# Redesigning a minibinder against a bacterial histidine kinase

The target is a bacterial histidine kinase, possibly a single domain of the full protein.

Target sequence: MRRALSVLMMTVGYRSIAFPRPEEFLEKYDPGQPGCLVLDVRMPEMSGLEVQQHLNRMGAMIPIILVTGHGDIPMAVQAMKDGAFDFLQKPFRDQDLLDRINGALKLDAKNRASVEKHAELKQRAESLTPREREVMSRVVDGQANKVIAIDLGLSERTVEIHRANVMDKMGARSIAHLVRMHLTLHGE

Its binding site combines strands that offer backbone hydrogen bonds with an N-terminal helix bearing arginines and nonpolar side chains.

Starting binder, 64 residues: DSFLMVVFPDDGKNPKEQKKIIKLGKELLKVARKQGDDEEAFKKVLKAARKANPDFFEYFEEDQ

This is the structural model for those sequences.
Amino acid sequence: MRRALSVLMMTVGYRSIAFPRPEEFLEKYDPGQPGCLVLDVRMPEMSGLEVQQHLNRMGAMIPIILVTGHGDIPMAVQAMKDGAFDFLQKPFRDQDLLDRINGALKLDAKNRASVEKHAELKQRAESLTPREREVMSRVVDGQANKVIAIDLGLSERTVEIHRANVMDKMGARSIAHLVRMHLTLHGE
Amino acid sequence: DSFLMVVFPDDGKNPKEQKKIIKLGKELLKVARKQGDDEEAFKKVLKAARKANPDFFEYFEEDQ
Repeated sequence: MRRALSVLMMTVGYRSIAFPRPEEFLEKYDPGQPGCLVLDVRMPEMSGLEVQQHLNRMGAMIPIILVTGHGDIPMAVQAMKDGAFDFLQKPFRDQDLLDRINGALKLDAKNRASVEKHAELKQRAESLTPREREVMSRVVDGQANKVIAIDLGLSERTVEIHRANVMDKMGARSIAHLVRMHLTLHGE
Repeated sequence: DSFLMVVFPDDGKNPKEQKKIIKLGKELLKVARKQGDDEEAFKKVLKAARKANPDFFEYFEEDQ
């Protein structure tokens, strides 16, 4: 099975790494590396469900495709409830696996883009001065410049300068955009 | 016949290398579909592919 799947990946130009033991994968797993995971539900030392549980505890977002044998459908259903991307019952056609892999790789790319966007917004927010952070939080709360000026003991002109700097450093195109960036940073 | 495999997307950075790998994969598929009797031919093609792009073929030990 492993050889045939590795060759199949080559025919579409995908790199793959087959692990003989799940523990070796878990030791060498790099969350920074884009990809998806294809794994058998039944493995000698650790089931596919146990691998999934370990990855979930690590906060890993790598999409998981489970391959099931006859009689393993209840385990596949449990894996889907636990966040697996998809499952595939043996025997399967090459194209059925490739379609699932392509979908999983698209999901992984989307998830990584979202994480990267969050990290970029965090870095931009860290570039704000303490005054700019105070102004940003009040702008996001919908306070007018006059109110902000009174609250911070500043002139309205100074508030306008800080507000412009916030918009520039955050890369915000509008106040609505700044609000969405703030929500992304703080729990959205 | 159990397995765990990580699959990595095409990064688009080496299109000439990707074309070579796809061609070698298709050759390996032809060899494998000859009922697997030609294990030496398969190993020879795989060895050449690994030499051409060692980072592409990061396999852990396979049971034969």

The binder's first strand, Phe3 to Val7, pairs with the target's backbone at Ile17 and Phe19 on one side and Cys36, Val38 and Asp40 on the other. The binder's two helices meet the target's N-terminal helix.

All structures and outcomes here come from computation, and none has been measured in a laboratory. Each variant is made from the best design so far, called the incumbent, and compared with it.

## 1. F3I and E62D

Q: Binder Phe3 touches target Met1, Arg2, Leu5, Val38, Leu39, Asp40 and Val67, while binder Glu62, in the second strand, has no regular partner. Where does the F3I and E62D variant land relative to the incumbent?

A: On par, by prediction, so the starting design stays. Binder Ile3 keeps the backbone bond to target Asp40 but packs only against Met1, Leu5 and Val38. The ring's wider reach seems dispensable.

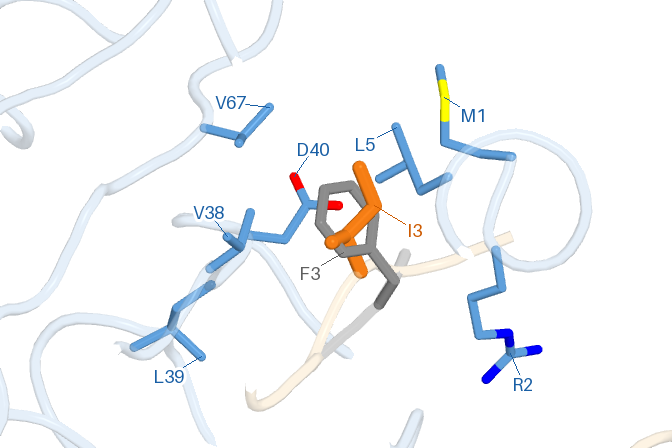
F3I, with the old side chain in gray, the new one in orange and target residues including Leu5, Val38 and Asp40 in blue. The close-ups each come from a single predicted structure, whose polar contacts are dashed; a bond that most other predictions lack is treated as absent in the text.

## 2. P9I

Q: Binder Pro9, in the loop after the first strand, rests against target Pro34 and Leu105. How does P9I affect recognition of the target?

A: Predicted recognition suffers, and the change is dropped. Binder Ile9 still meets target Leu105 but exchanges Pro34 for Tyr14, and binder Asp10 gains a salt bridge to target Arg15. Proline's rigid ring may hold the loop in a shape that fits better.

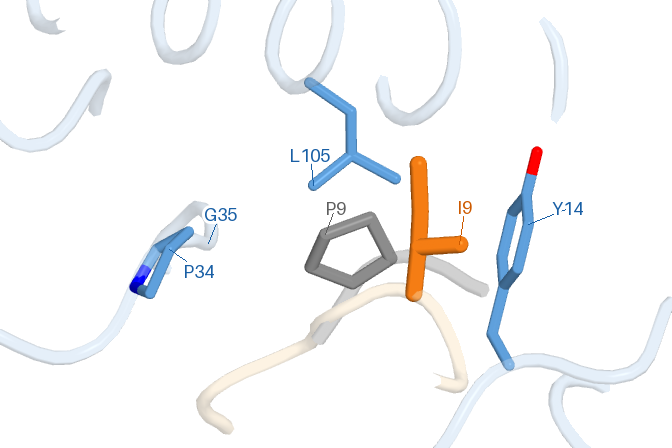
P9I beside target Tyr14, Pro34 and Leu105.

## 3. F3E and L4K

Q: Binder Phe3 lies against target Leu5, Val38 and their neighbours, and binder Leu4 against a nonpolar patch including target Phe19, Phe25, Leu37 and Leu39. True or false: the F3E and L4K variant would outperform the incumbent.

A: False; the two are predicted to tie, and the incumbent stays. Binder Glu3 packs less widely, while Lys4 leaves target Phe25, Leu37 and Leu39 for Pro20 and Arg21. Both keep their backbone pairing, which may explain the tolerance, perhaps helped by a new salt bridge from binder Glu58 to target Arg15.

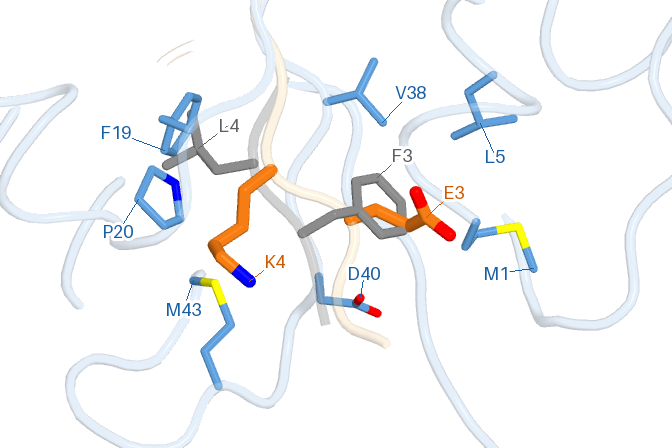
F3E and L4K with target Leu5, Phe19, Pro20 and Asp40.

## 4. V7Y

Q: Binder Val7 ends the first strand, nestled against target Met9, Tyr14 and Ile101. True or false: the V7Y variant binds less tightly than the incumbent.

A: True, it is predicted to bind less tightly and is set aside. Binder Tyr7 keeps the backbone bond to target Cys36 but trades Tyr14 for Ser16 and Val38. Nearby, binder Met5 loses target Leu5, Met9 and Ser16, suggesting that the bulky ring crowds its neighbour on the same face of the strand.

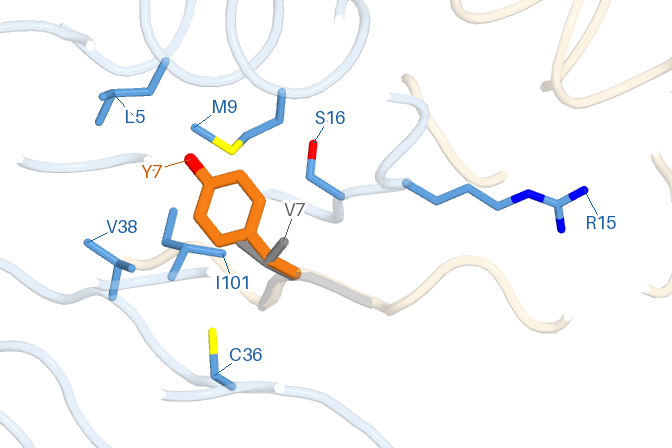
V7Y among target Met9, Ser16, Val38 and Ile101.

## 5. K47E and D63V

Q: Neither binder Lys47, in the second helix, nor binder Asp63, near the C terminus, touches the target consistently. Do K47E and D63V improve binding?

A: Yes, predicted binding improves, and this variant becomes the incumbent. Binder Val63 pairs with the backbone of target Ala18 and lies against Phe19, Pro20 and Glu24, while binder Glu47 finds no lasting partner. Binder Gln18 also gains a hydrogen bond to target Gly13. Valine favors extended backbones and plausibly lengthens the second strand's pairing, although neither change is tested alone.

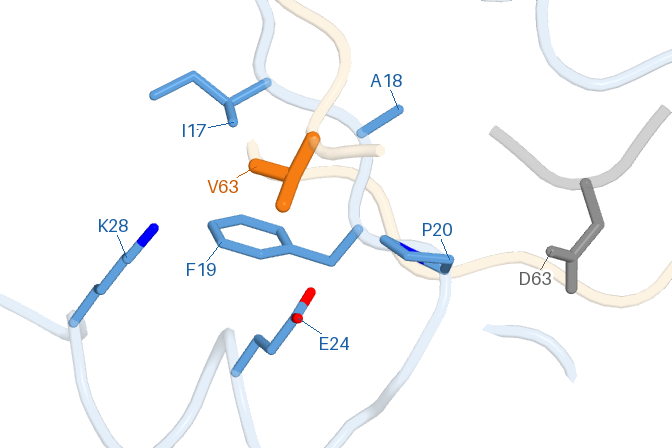
D63V near target Ala18, Phe19, Pro20 and Glu24, with the old binder laid onto the new pose.

## 6. M5L and I22K

Q: Binder Met5 contacts target Leu5, Met9 and Ser16, and binder Ile22, in the first helix, covers target Thr11, Val12 and Gly13. Are M5L and I22K worth making?

A: Not for binding; no difference is expected, and neither is kept. Binder Leu5 swaps target Met9 for Ala18. Binder Lys22 retains isoleucine's partners, probably because lysine's hydrocarbon stem can pack in a similar way.

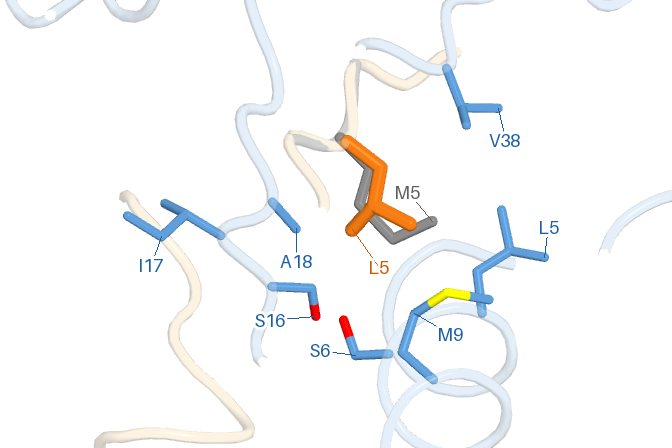
M5L with target Leu5, Met9, Ser16 and Ala18.

## 7. Y59R and E61D

Q: Binder Tyr59 touches target Gly13 and Arg15 and pairs with the backbone of Ser16. Binder Glu61 pairs with target Ser16 and Ala18 and leans on Ile17. Where does the Y59R and E61D variant land relative to the incumbent?

A: Below it in the predictions, so it is discarded. Neither new residue holds on to the target, and their backbone pairing disappears. Aspartate is a poor strand former, and arginine may be repelled by target Arg15; either could be responsible.

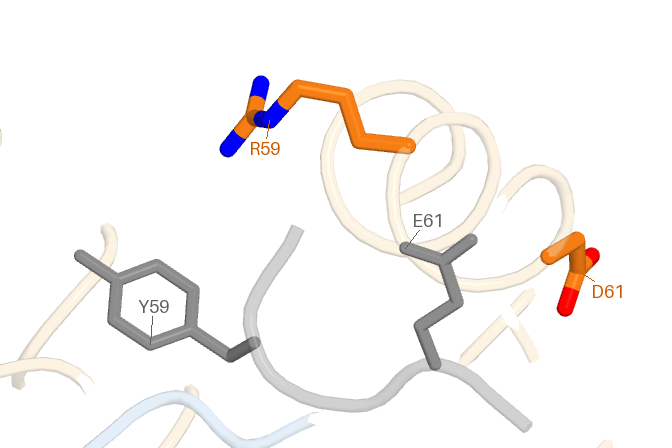
Y59R and E61D, with the old binder laid onto the new pose and no target residue near enough to draw.

## 8. S2Y

Q: Binder Ser2, just before the first strand, makes a backbone hydrogen bond to target Arg2 and touches Asp40 and Met43. What does S2Y do to recognition?

A: Modelled recognition looks essentially the same, so serine stays. Binder Tyr2 keeps those contacts, reaches target Pro44 and hydrogen-bonds to the backbone of Pro20. At a chain end, the cost of ordering a large side chain may cancel such gains.

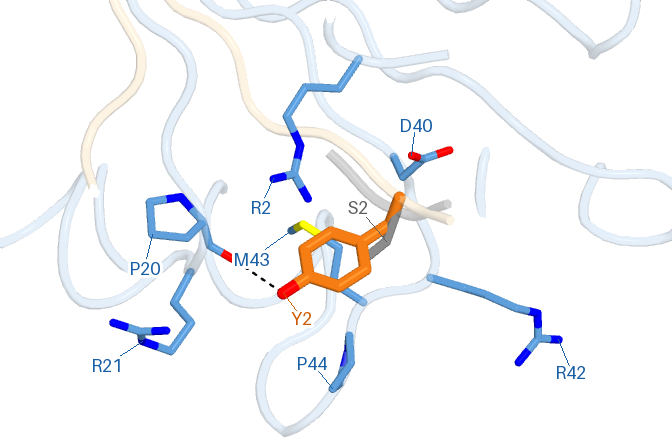
S2Y with target Arg2, Pro20, Met43 and Pro44.

## 9. E58D

Q: Binder Glu58, in the loop before the second strand, only grazes target Arg15. True or false: the E58D variant would outperform the incumbent.

A: False; a tie is predicted, and the change is not kept. Binder Asp58 makes a backbone hydrogen bond to target Arg15, but that bond, with a shorter side chain of the same charge, apparently adds little.

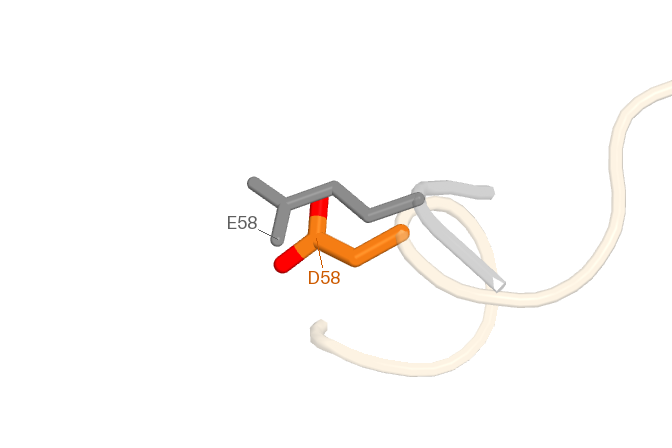
E58D, with no target residue close enough to be shown.

## 10. D1R and L46R

Q: Binder Asp1 brushes target Asp40, and binder Leu46, in the second helix, rests on target Arg3. True or false: the D1R and L46R variant binds less tightly than the incumbent.

A: True, computed binding is weaker, and the incumbent stands. Binder Arg1 sits near target Arg2, and binder Arg46 near target Arg3, which loses its salt bridge with binder Glu62. Repulsion between positive charges is the likely cause, though each change's share is unknown.

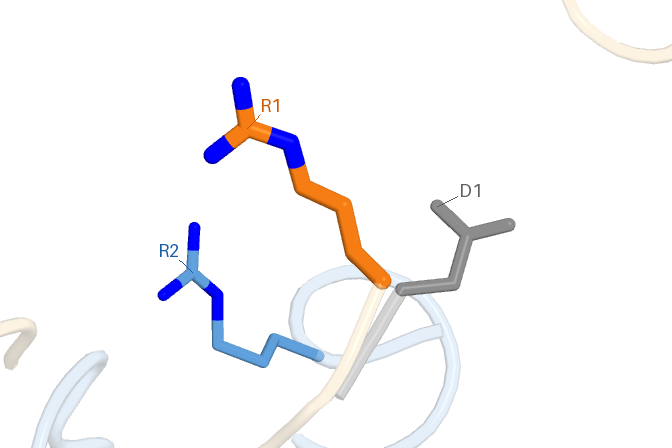
D1R beside target Arg2.

## 11. G25N and F56D

Q: Binder Gly25, in the first helix, skims target Val7, Met10 and Thr11. Binder Phe56, in a loop, presses on target Met10. Do G25N and F56D improve binding?

A: No, predicted binding is far worse, and both are rejected. The binder cannot be placed reliably on the target, so no contacts explain the result. Asparagine may not fit where glycine lets the helices approach, or aspartate may spoil the nonpolar packing around target Met10.

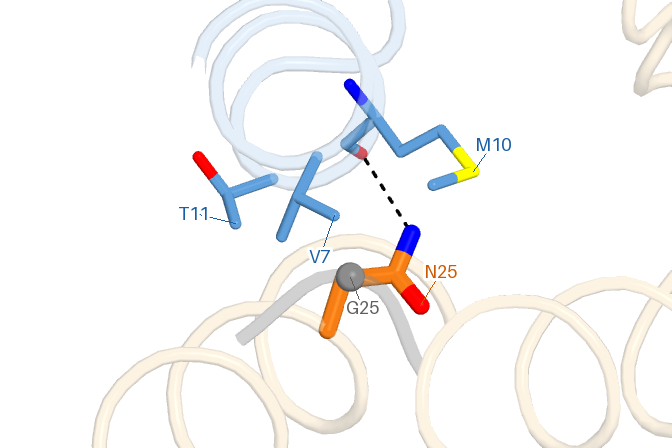
G25N with target Val7, Met10 and Thr11.

## 12. L4M

Q: Binder Leu4 sits among target Phe19, Pro22, Phe25, Leu37 and Leu39. Is L4M worth making?

A: Not for binding, which is expected to stay level, so leucine remains. Binder Met4 reaches target Met43 and Val51 and stops packing against Phe19, while keeping its backbone bond there. One nonpolar side chain seems to serve as well as the other.

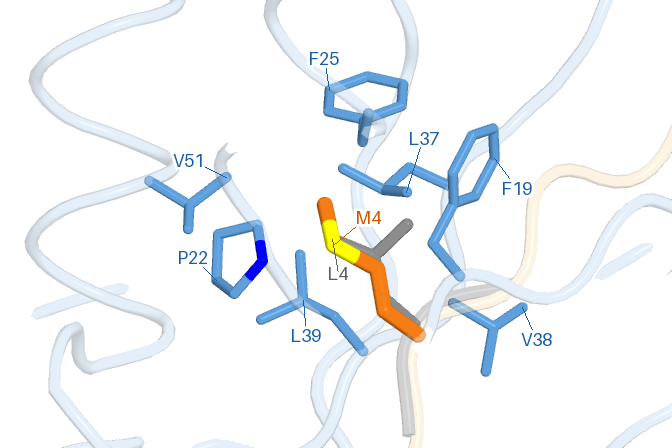
L4M among target Phe19, Phe25, Leu39 and Val51.

## 13. E58Y

Q: Binder Glu58 still makes only glancing contact with target Arg15. Where does the E58Y variant land relative to the incumbent?

A: Above it, by prediction, and E58Y is carried forward. Binder Tyr58 makes a backbone hydrogen bond to target Arg15 and also packs against it, while binder Phe60 gains target Val7 and Met10. Aspartate makes a backbone bond here without benefit, so the added packing is the likelier explanation. Aromatic rings often lie favorably against arginine.

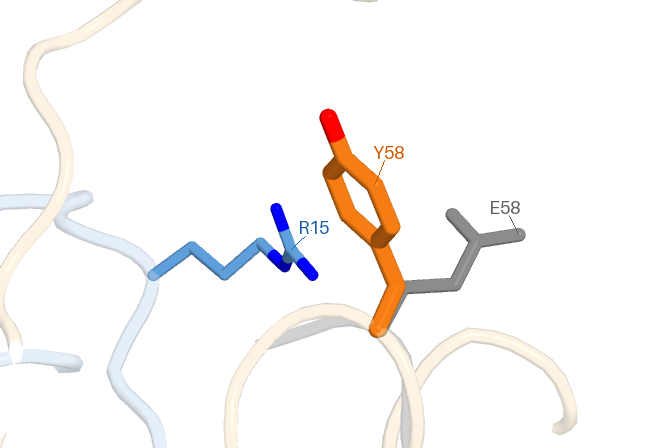
E58Y beside target Arg15.

## 14. L29F and R33Y

Q: In the binder's first helix, Leu29 touches target Val7 and Thr11, and binder Arg33 forms a salt bridge with target Asp94. How do L29F and R33Y affect recognition?

A: Recognition is predicted to suffer, so neither is adopted. Binder Phe29 adds target Leu8, but binder Tyr33 has no stable partner. Losing the salt bridge may outweigh the extra packing, although the larger ring at position 29 could also fit poorly.

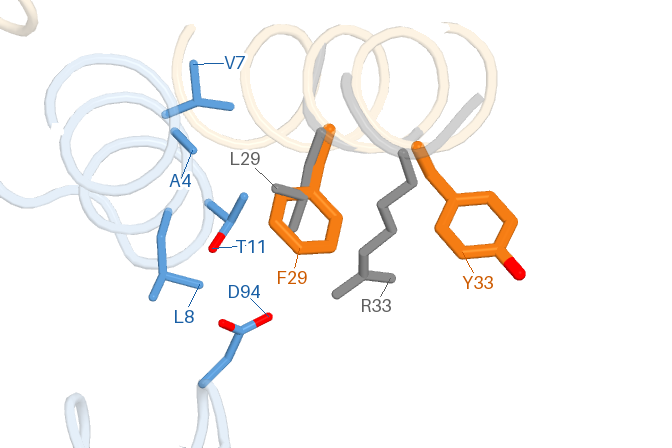
L29F and R33Y with target Val7, Leu8, Thr11 and Asp94.

## 15. L4M

Q: With Tyr58 now in the binder, its Leu4 still meets target Phe19, Pro22, Phe25, Leu37 and Leu39. True or false: the L4M variant would outperform this incumbent.

A: False; the predictions put them level, and leucine stays. Binder Met4 keeps all those partners and adds target Met43 and Val51. Wider contact brings no evident gain, perhaps because methionine gives up more flexibility when it packs.

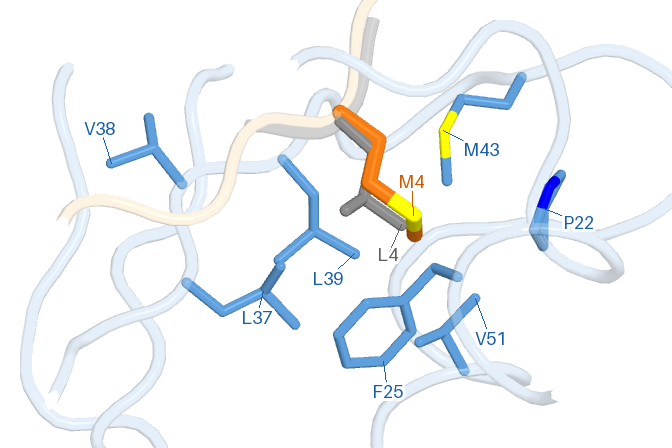
L4M with target Phe25, Leu37, Met43 and Val51.

## 16. V7I and L24F

Q: Binder Val7 contacts target Met9, Tyr14 and Ile101, and binder Leu24, in the first helix, lies on target Met10. True or false: the V7I and L24F variant binds less tightly than the incumbent.

A: True, modelled binding weakens, and the variant is dropped. Binder Ile7 adds packing with target Cys36, but binder Phe24 hardly reaches target Met10. Binder Met5 loses packing with target Met9 and Val38, and binder Tyr59 loses its backbone bond to target Ser16. The disturbance at binder Met5 echoes V7Y and suggests crowding, though L24F may contribute.

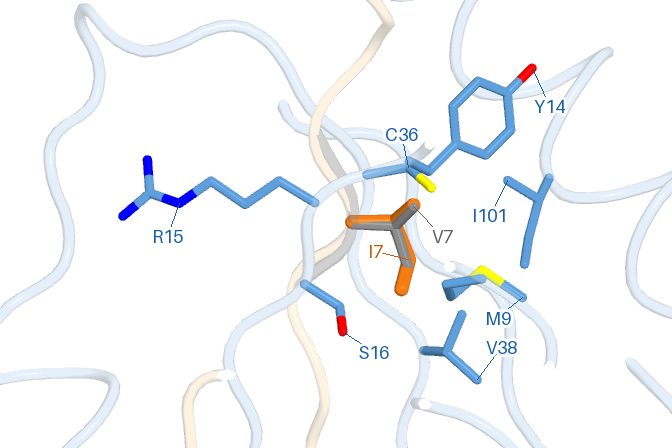
V7I among target Met9, Tyr14, Cys36 and Ile101.

## 17. E61L and V63M

Q: Binder Glu61 pairs with target Ser16 and Ala18 and touches Ile17. Binder Val63 pairs with target Ala18 and touches Phe19, Pro20 and Glu24. Do E61L and V63M improve binding?

A: No, they make predicted binding worse and are not kept. Binder Leu61 preserves glutamate's contacts, binder Met63 exchanges target Pro20 and Glu24 for Ile17 and Lys28, and binder Glu62 gains a salt bridge to target Arg2. With the backbone pairing intact, the contacts offer no clear explanation.

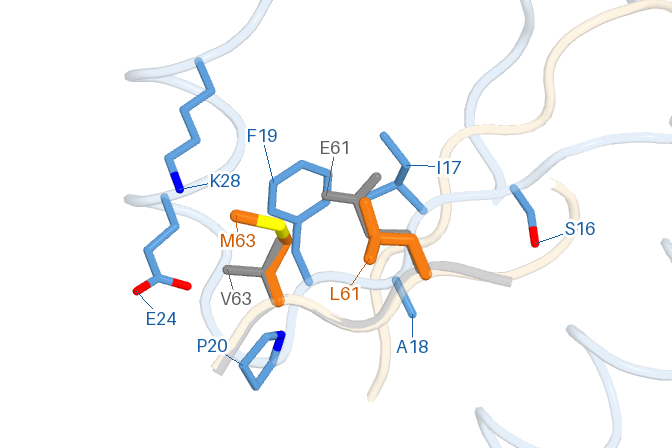
E61L and V63M with target Ile17, Phe19, Pro20 and Lys28.

## 18. K43D and E61Q

Q: Binder Lys43, in the second helix, lies against target Arg3, another positive residue. Binder Glu61 runs along target Ser16, Ile17 and Ala18. Are K43D and E61Q worth making?

A: Probably, yes. A gain in binding is predicted, and the variant becomes the incumbent. Binder Asp43 forms a salt bridge with target Arg3 as binder Glu39 loses its own, while binder Gln61 keeps glutamate's contacts. Turning repulsion into attraction is a plausible reason, but the two changes are not tested separately.

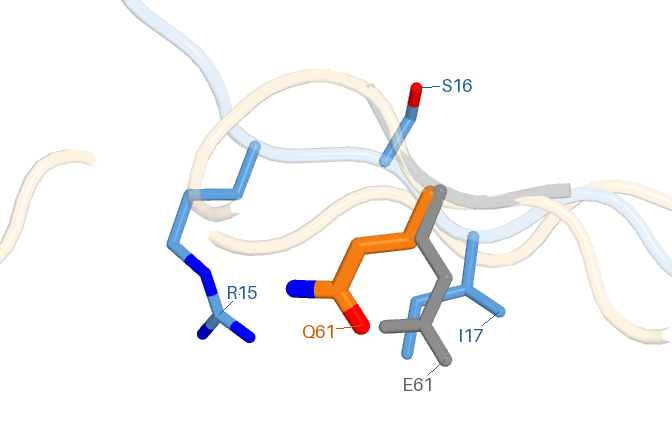
E61Q beside target Arg15, Ser16 and Ile17.

## What this target wants from a binder

The best design carries K43D, K47E, E58Y, E61Q and D63V. It is predicted to bind far better than the starting design, and its interface is modelled with confidence.

Final sequence: DSFLMVVFPDDGKNPKEQKKIIKLGKELLKVARKQGDDEEAFDKVLEAARKANPDFFYYFQEVQ

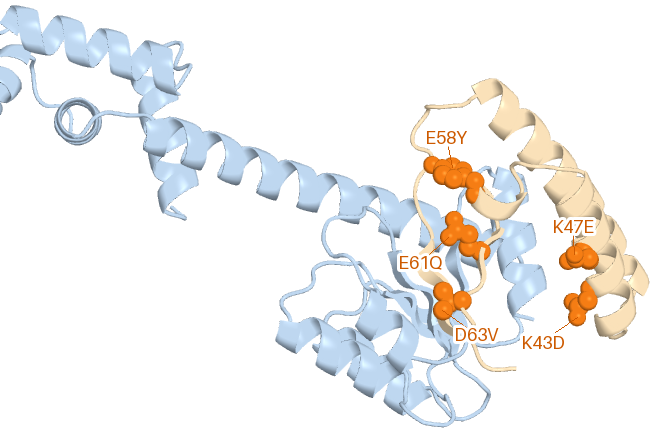
The final complex, with the target in pale blue, the binder in pale orange and side chains that differ from the start as orange spheres.

The predictions favor backbone pairing along two stretches of the binder, positions 3 to 8 and 59 to 63. In the first, positions 3 to 5 tolerate the substitutions tried while their pairing survives. Position 7 appears to need compact valine, and position 9 prefers proline to isoleucine. In and beside the second stretch, the favored combination is tyrosine at 58 and 59 against target Arg15, glutamine at 61 and valine at 63.

Along the target's N-terminal helix, the predictions favor an acidic residue at binder position 43, facing target Arg3. They also support keeping binder Gly25, the nonpolar Leu24, Leu29, Leu46 and Phe56, and the salt bridge from binder Arg33 to target Asp94, although this evidence comes from paired changes.

They argue against positive charges near target Arg2 and Arg3, extra bulk at binder position 7, and changes that unpair the second strand. Above all, they disfavor combining asparagine at binder position 25 with aspartate at 56, both beside target Met10.